# Shaping a minibinder against a polyketide cyclase / dehydrase

The target is a Sphingomonadaceae protein annotated as a polyketide cyclase / dehydrase and lipid transport protein, and the sequence may cover just one of its domains. The binder is a 74-residue minibinder.

Target sequence: MPAIKKHAQATINRSADDIWARIGNFADISWIPGTEPQNCTMNGNLRSVTKDAWSFNLVQRLTEHDDKRHTYSYDLPEPISFESIAGPGKIVHVLNGTLTVTPTGESQSHVTWDLEAEDFIAGGAFVEYQLALDTVKAELEG

Starting binder: MEEIDREEAAEKLRRVIEKYPDEEEIADYIDDVLNDPDFLEALRFLGLFPGDVYDDAKILARFLERALRELESE

Co-folded model of the target and the binder:
């Protein structure tokens, strides 16, 4: 099956620069629920994320990062086995993301997080992406 | 080991939401939510690990709402 595209989004009542200061560093995932700084390491453009519950490292490769346009993108440098939770043959070959902040006013911006992923993880990944945007919206606006 | 389909996963999440319908009940019973077999099976369908979900009641309530919407969308 071809990879499935999903689109998470939020309108946040802050300037694009303020939002980007919080979410625009690929190496800093502390704004994402369920993550801790000690579980995230960088080796060049590769970000490795771990959790105690995982039998693998999630390694993602930064492929584009433009602080002026408020956007970054990443992909998988190596396939990841999800067989431990999704069953035999469930290998993730595609998990691409693009995070972008677009100003819509002086103190309002639209945040998008575009995802392309294998069909068996695309729904869950979208839920996590959308939850992260909801959470950072509440954080920044509260 | 039988795999469930999308409608079964959605039904399982509806049952979780019926048991814990608001943030206060989620907070009171958060360990029960996180270990509920219906919740765990729905996570499995979505390709998520149990450790991907926070033990924060606000976040978990948002998760449940977003996950059900995703399962019900076609």

The site centers on a helical stretch of the target from G123 to A138, flanked by K6 on a strand and by loop residues including P33, G34, K51 and I85. The binder meets it with its third helix, its fourth helix and the loop between them.

All structures and outcomes here come from computer modelling, with nothing measured. Each design is compared with the incumbent, the best design so far, beginning with the starting binder. Mutations always refer to the binder.

## 1. F63W

F63, on the binder's fourth helix, rests against target V127 and L131. What happens when it becomes the larger tryptophan?

The design comes out behind in the prediction. W63 keeps both contacts and adds a hydrogen bond to target E128, but binder L46 leaves target G123 and binder D52 loses its salt bridge to target K51. The bigger ring probably shifts the rest of the interface.

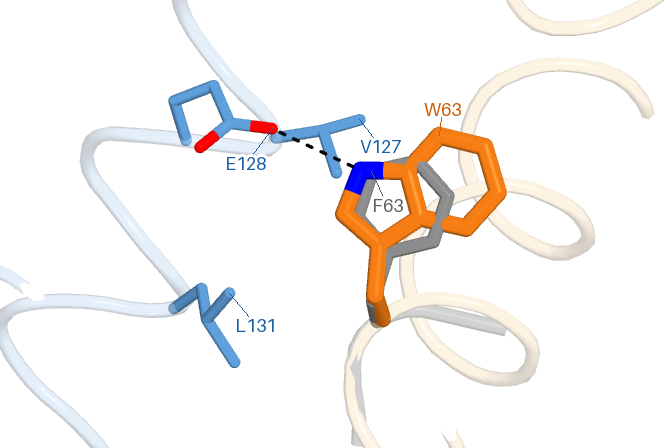
F63W beside target V127, E128 and L131, with the old side chain gray, the new one orange and target residues blue. Here and below, any dashes link polar atoms that lie close in one sampled model; the text goes by what most predictions agree on, which may be fewer bonds.

## 2. R62F

R62, on the same helix, lies against target L131. How does phenylalanine fare there?

It falls far behind in the prediction. F62 spreads over target L131, D134, T135 and A138, yet binder L46 loses its contact with G123 and its backbone hydrogen bond to G124. The ring may gain its new contacts by pulling the binder out of position.

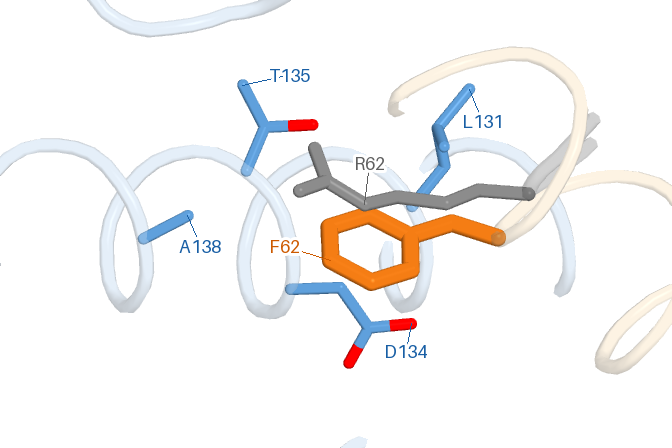
R62F with target L131, D134, T135 and A138.

## 3. F63H

Can histidine, a smaller and more polar ring, take the place of F63 against target V127 and L131?

The prediction puts it far behind. H63 touches only L131, and binder L46 stops packing against target G123 and G124. Polar ring nitrogens are probably a poor match for this hydrophobic patch.

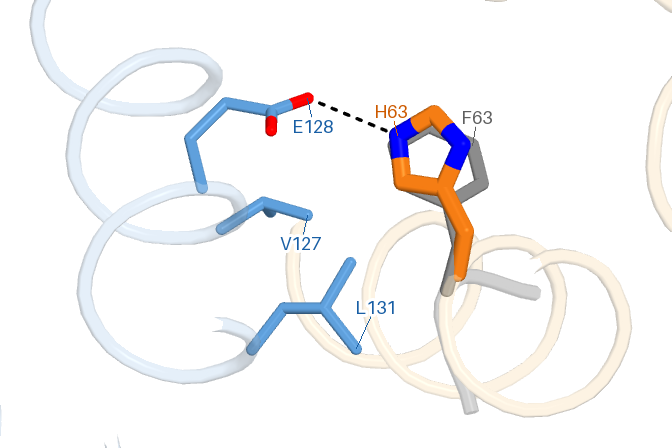
F63H with target V127, E128 and L131.

## 4. V53D

V53, in the binder's loop, has no lasting contact with the target. What does a negative charge do here?

This design comes out ahead in the prediction, and V53D is carried forward. D53 nestles against target G34 and forms a salt bridge with K51, which binder D52 gives up. Binder Y54 also gains contact with target E128. Position 53 seems the better place from which to pair with K51, even with the like charge of E128 nearby.

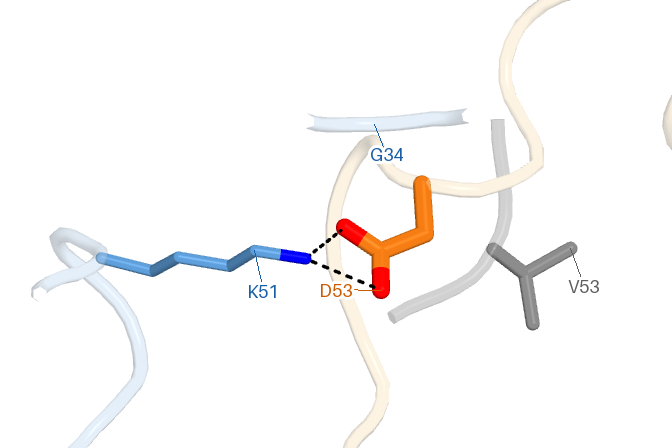
V53D with target G34 and K51.

## 5. G47I

G47, in the binder's loop, only grazes target F82, I85, F120 and I121. What follows from giving it a hydrophobic side chain?

The design lands far behind in the prediction, and its placement on the target is too uncertain to read contacts from. Isoleucine may not fit the space, or the loop may need a backbone shape that glycine adopts more easily.

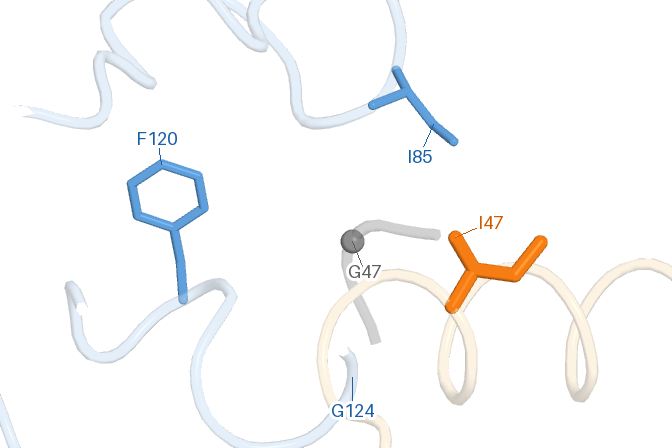
G47I laid onto the incumbent's pose, with target I85, F120 and G124.

## 6. Y54F

Binder Y54 hydrogen-bonds to target E128 and lies against E128 and L131. What is the effect of removing its hydroxyl?

The prediction places the design behind. F54 merely brushes E128, and binder R44 loses its hydrogen bond to the backbone of target I85. The hydroxyl likely holds the ring in place through its bond to the glutamate.

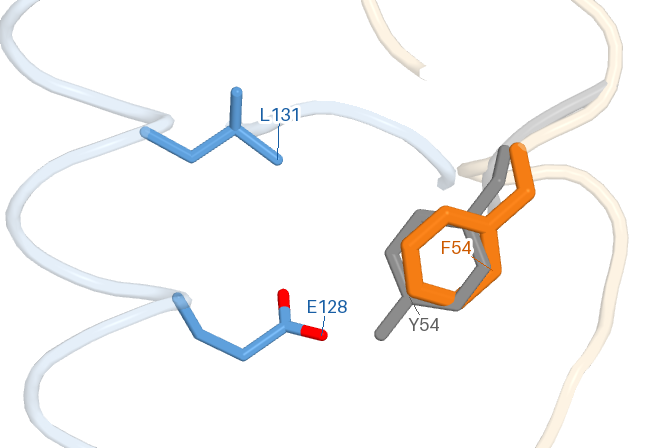
Y54F with target E128 and L131.

## 7. F49N

F49, in the binder's loop, sits against target W54, F56 and I85. How does a small, polar asparagine compare?

The two designs come out level in the prediction, so the incumbent stays. N49 touches only I85, which suggests that the contacts with the target's aromatic rings contribute little.

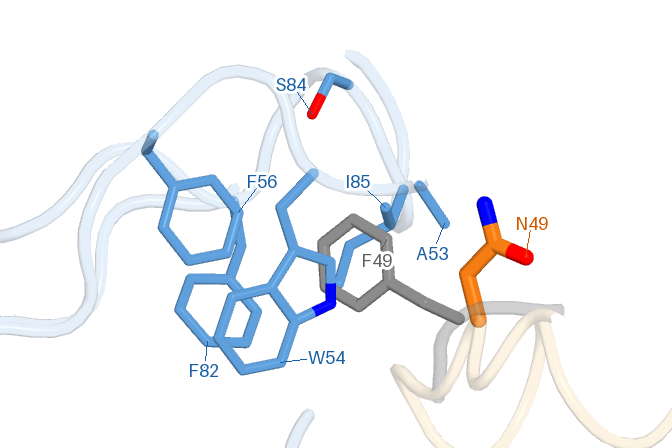
F49N with target A53, W54, F56, F82, S84 and I85.

## 8. F49K

What if a charged lysine replaces F49 beside target W54, F56 and I85?

The prediction is essentially unchanged, and F49 stays. K49 lies along target A53 and I85 and hydrogen-bonds to the backbone of A53, while binder D52 comes close to the target's own D52. With three such different residues faring alike, position 49 appears tolerant.

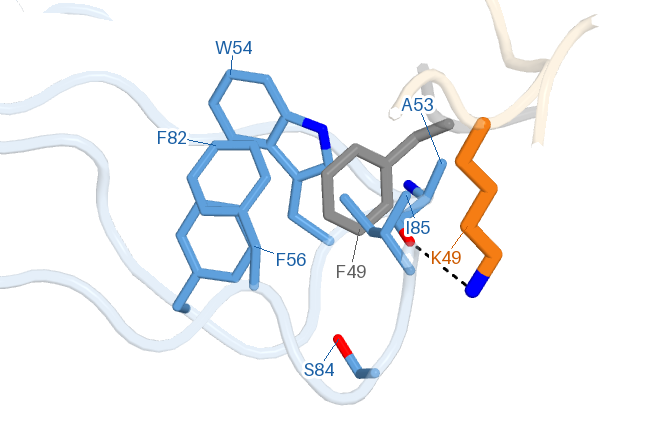
F49K with target A53, W54, F56, F82, S84 and I85.

## 9. F63L

Binder F63 still meets target V127 and L131. What does a nonaromatic leucine do in its place?

It moves ahead in the prediction, so F63L joins V53D in the incumbent. L63 itself touches only L131, but binder L46 regains target G123 while easing off G124, and binder R44 reaches target A86. A compact side chain may let the binder settle better. Since histidine is also smaller than phenylalanine, being hydrophobic seems to matter too.

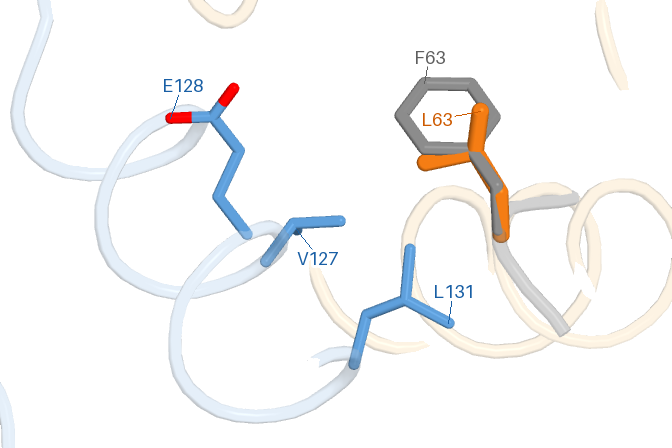
F63L with target V127, E128 and L131.

## 10. L46Y

L46, on the binder's third helix, rests on target G123 and shares a backbone-to-backbone hydrogen bond with G124. How does tyrosine do here?

The design drops far behind in the prediction. Y46 touches both glycines, but the backbone bond is gone, as are binder R44's links to target I85 and A86. Glycines allow a close approach, and the bulky ring probably holds the backbones apart.

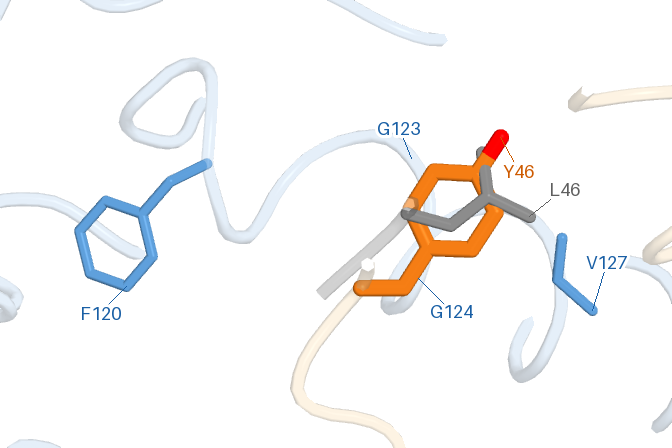
L46Y with target F120, G123, G124 and V127.

## 11. R66L

R66, on the binder's fourth helix, touches target Q130 and forms a salt bridge with D134. What comes of exchanging it for leucine?

Neither design leads in the prediction, and R66 is kept. L66 lies against target Q130 and L131, while binder R62 takes over the salt bridge to D134. That handover may explain why the lost charge goes unnoticed.

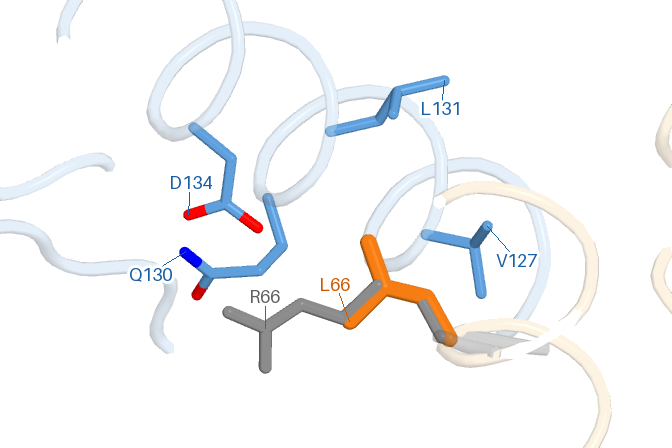
R66L with target V127, Q130, L131 and D134.

## 12. G47D

Binder G47 now lightly touches target F120, I121 and G124. How does aspartate fare in this spot?

It comes out behind in the prediction. D47 makes a salt bridge with target K90, but binder R44 loses hold of target I85 and A86. Both a hydrophobic and a charged replacement trail glycine, suggesting that this position needs glycine's small size or flexibility.

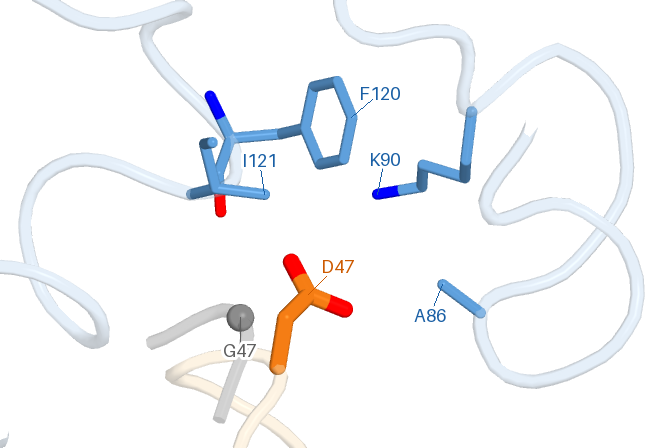
G47D with target A86, K90, F120 and I121.

## 13. D53Q

Binder D53 sits against target G34 and forms a salt bridge with K51, though it is also near the like-charged E36. What does a neutral glutamine change?

The design slips behind in the prediction. Q53 touches only target P33, and binder R44 again leaves target I85 and A86. The attraction to K51 seems worth more than relief from E36.

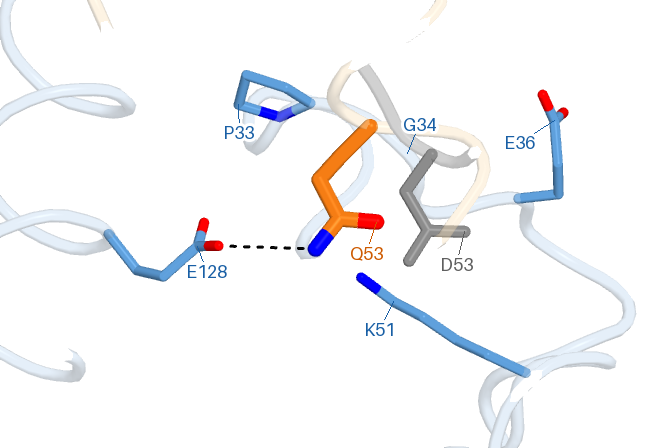
D53Q with target P33, G34, E36, K51 and E128.

## 14. D53F

What happens if phenylalanine takes D53's place beside target G34 and K51?

The prediction leaves it far behind. F53 finds no stable contact, and binder R44 parts from target A86. Like valine and glutamine, it cannot form the salt bridge, and its bulk may add to the cost.

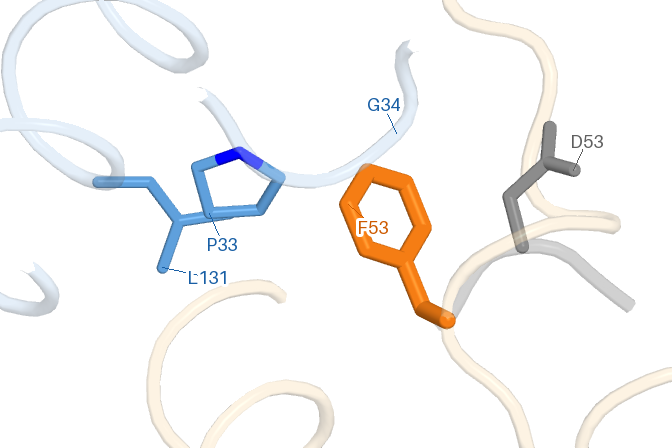
D53F, with the old binder laid onto the new pose, alongside target P33, G34 and L131.

## 15. L63E

Binder L63 rests against target L131. What does glutamate do at this position?

The design comes out far behind in the prediction, with no reliable placement on the target. A charge pressed against a hydrophobic patch, close to target E128, is a likely cause, and it fits the result for polar histidine.

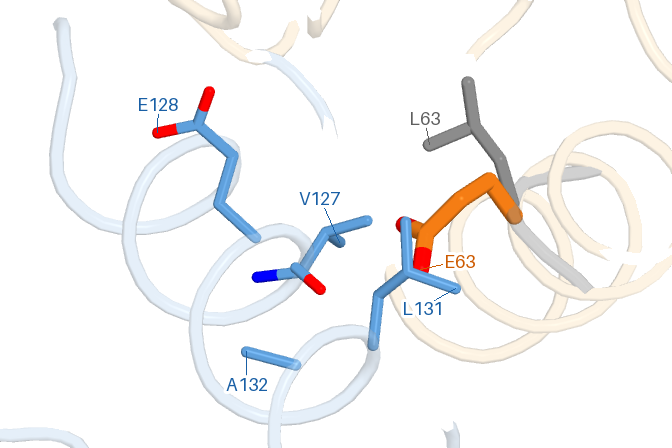
L63E laid onto the incumbent's pose, with target V127, E128, L131 and A132.

## 16. E70R

E70, on the binder's fourth helix, forms a salt bridge with target K6 and lies against G123, F126 and V127. What does reversing its charge do?

This design trails far behind in the prediction. R70 still touches F126 and V127 but now brings a positive charge close to K6, and binder L46 loses target G123. Turning an attraction into a repulsion probably accounts for the drop.

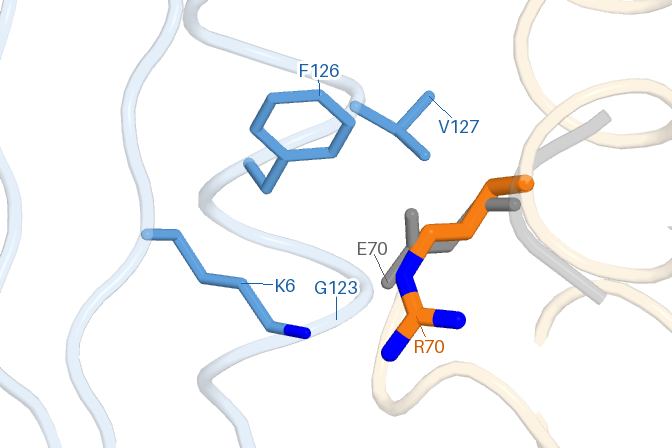
E70R with target K6, G123, F126 and V127.

## 17. R44H

R44, on the binder's third helix, hydrogen-bonds to the backbone of target I85 and A86 and touches A86. How does the shorter histidine compare?

It comes out ahead in the prediction, and R44H enters the incumbent. H44 makes no persistent contact with the target, so the contacts do not explain the gain. The result also cautions against blaming earlier setbacks on the loss of R44's hydrogen bonds.

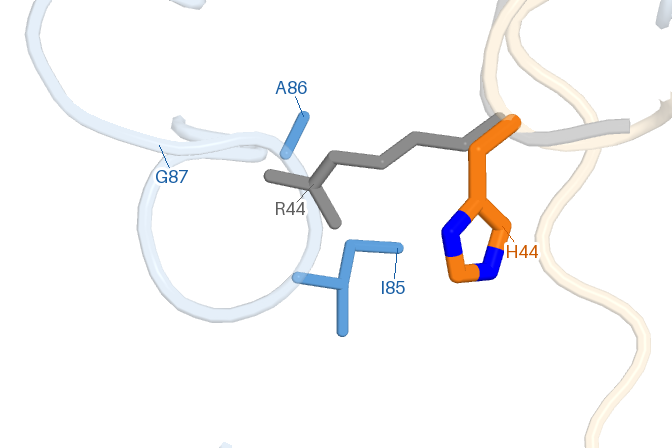
R44H with target I85, A86 and G87.

## 18. A67W

A67, on the binder's fourth helix, just reaches target V127. What happens when it grows into tryptophan?

The prediction puts the design far behind and yields no trustworthy binding position. The binder's helix probably passes too close to the target here to admit so large a ring.

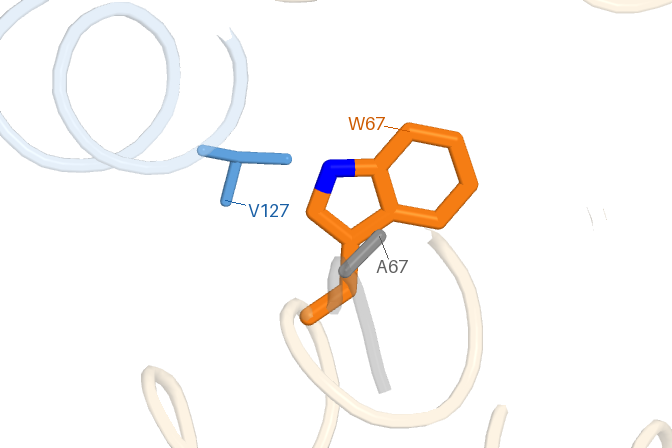
A67W with target V127.

## 19. R62K

Binder R62 lies against target L131 and hydrogen-bonds to T135. How does lysine, with the same charge, perform?

It roughly ties in the prediction, and R62 remains. K62 touches target L131 and D134 without the bond to T135, and binder I59 loses contact with L131. Set beside R62F, this suggests that a flexible, positive side chain matters more than that particular hydrogen bond.

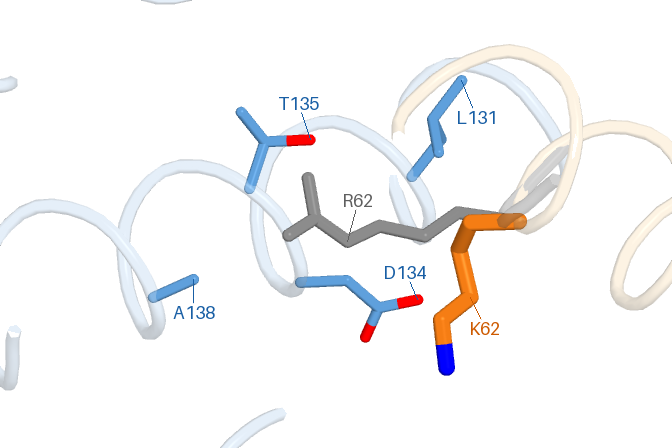
R62K with target L131, D134, T135 and A138.

## The resulting design

The best design is R44H+V53D+F63L. It comes out far ahead of the starting binder in the prediction, and its interface is modelled with confidence, although whether it really binds is unknown.

Final binder: MEEIDREEAAEKLRRVIEKYPDEEEIADYIDDVLNDPDFLEALHFLGLFPGDDYDDAKILARLLERALRELESE

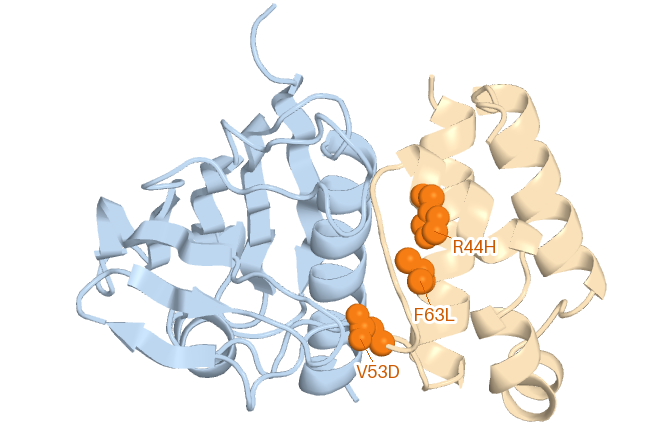
The whole final complex, with the target pale blue, the binder pale orange and the side chains that differ from the start as orange spheres.

## What this target wants from a binder

The predictions favor a close, mostly hydrophobic fit along the target's helix. Binder L46 sits on target G123 and makes a backbone hydrogen bond to G124, while binder L63 meets target L131. Leucine is the best residue tried at both positions. Binder L48 and I59 also cover this helix, though neither is varied here.

Around that core, the predictions favor matched polar partners: binder D53 for target K51, binder E70 for target K6, and the hydroxyl of binder Y54 for target E128. Binder position 62 does equally well with arginine or lysine. Position 49 accepts aromatic, polar or positive residues, position 66 accepts leucine as well as arginine, and position 44 does better with histidine than arginine despite losing its contacts.

The changes to avoid are large rings at binder positions 46, 53, 62 and 67, bulk or polarity at 63, a positive charge at 70, and replacement of G47. An added contact is no guarantee of progress, since several mutations gain one locally while the design as a whole falls behind in the prediction.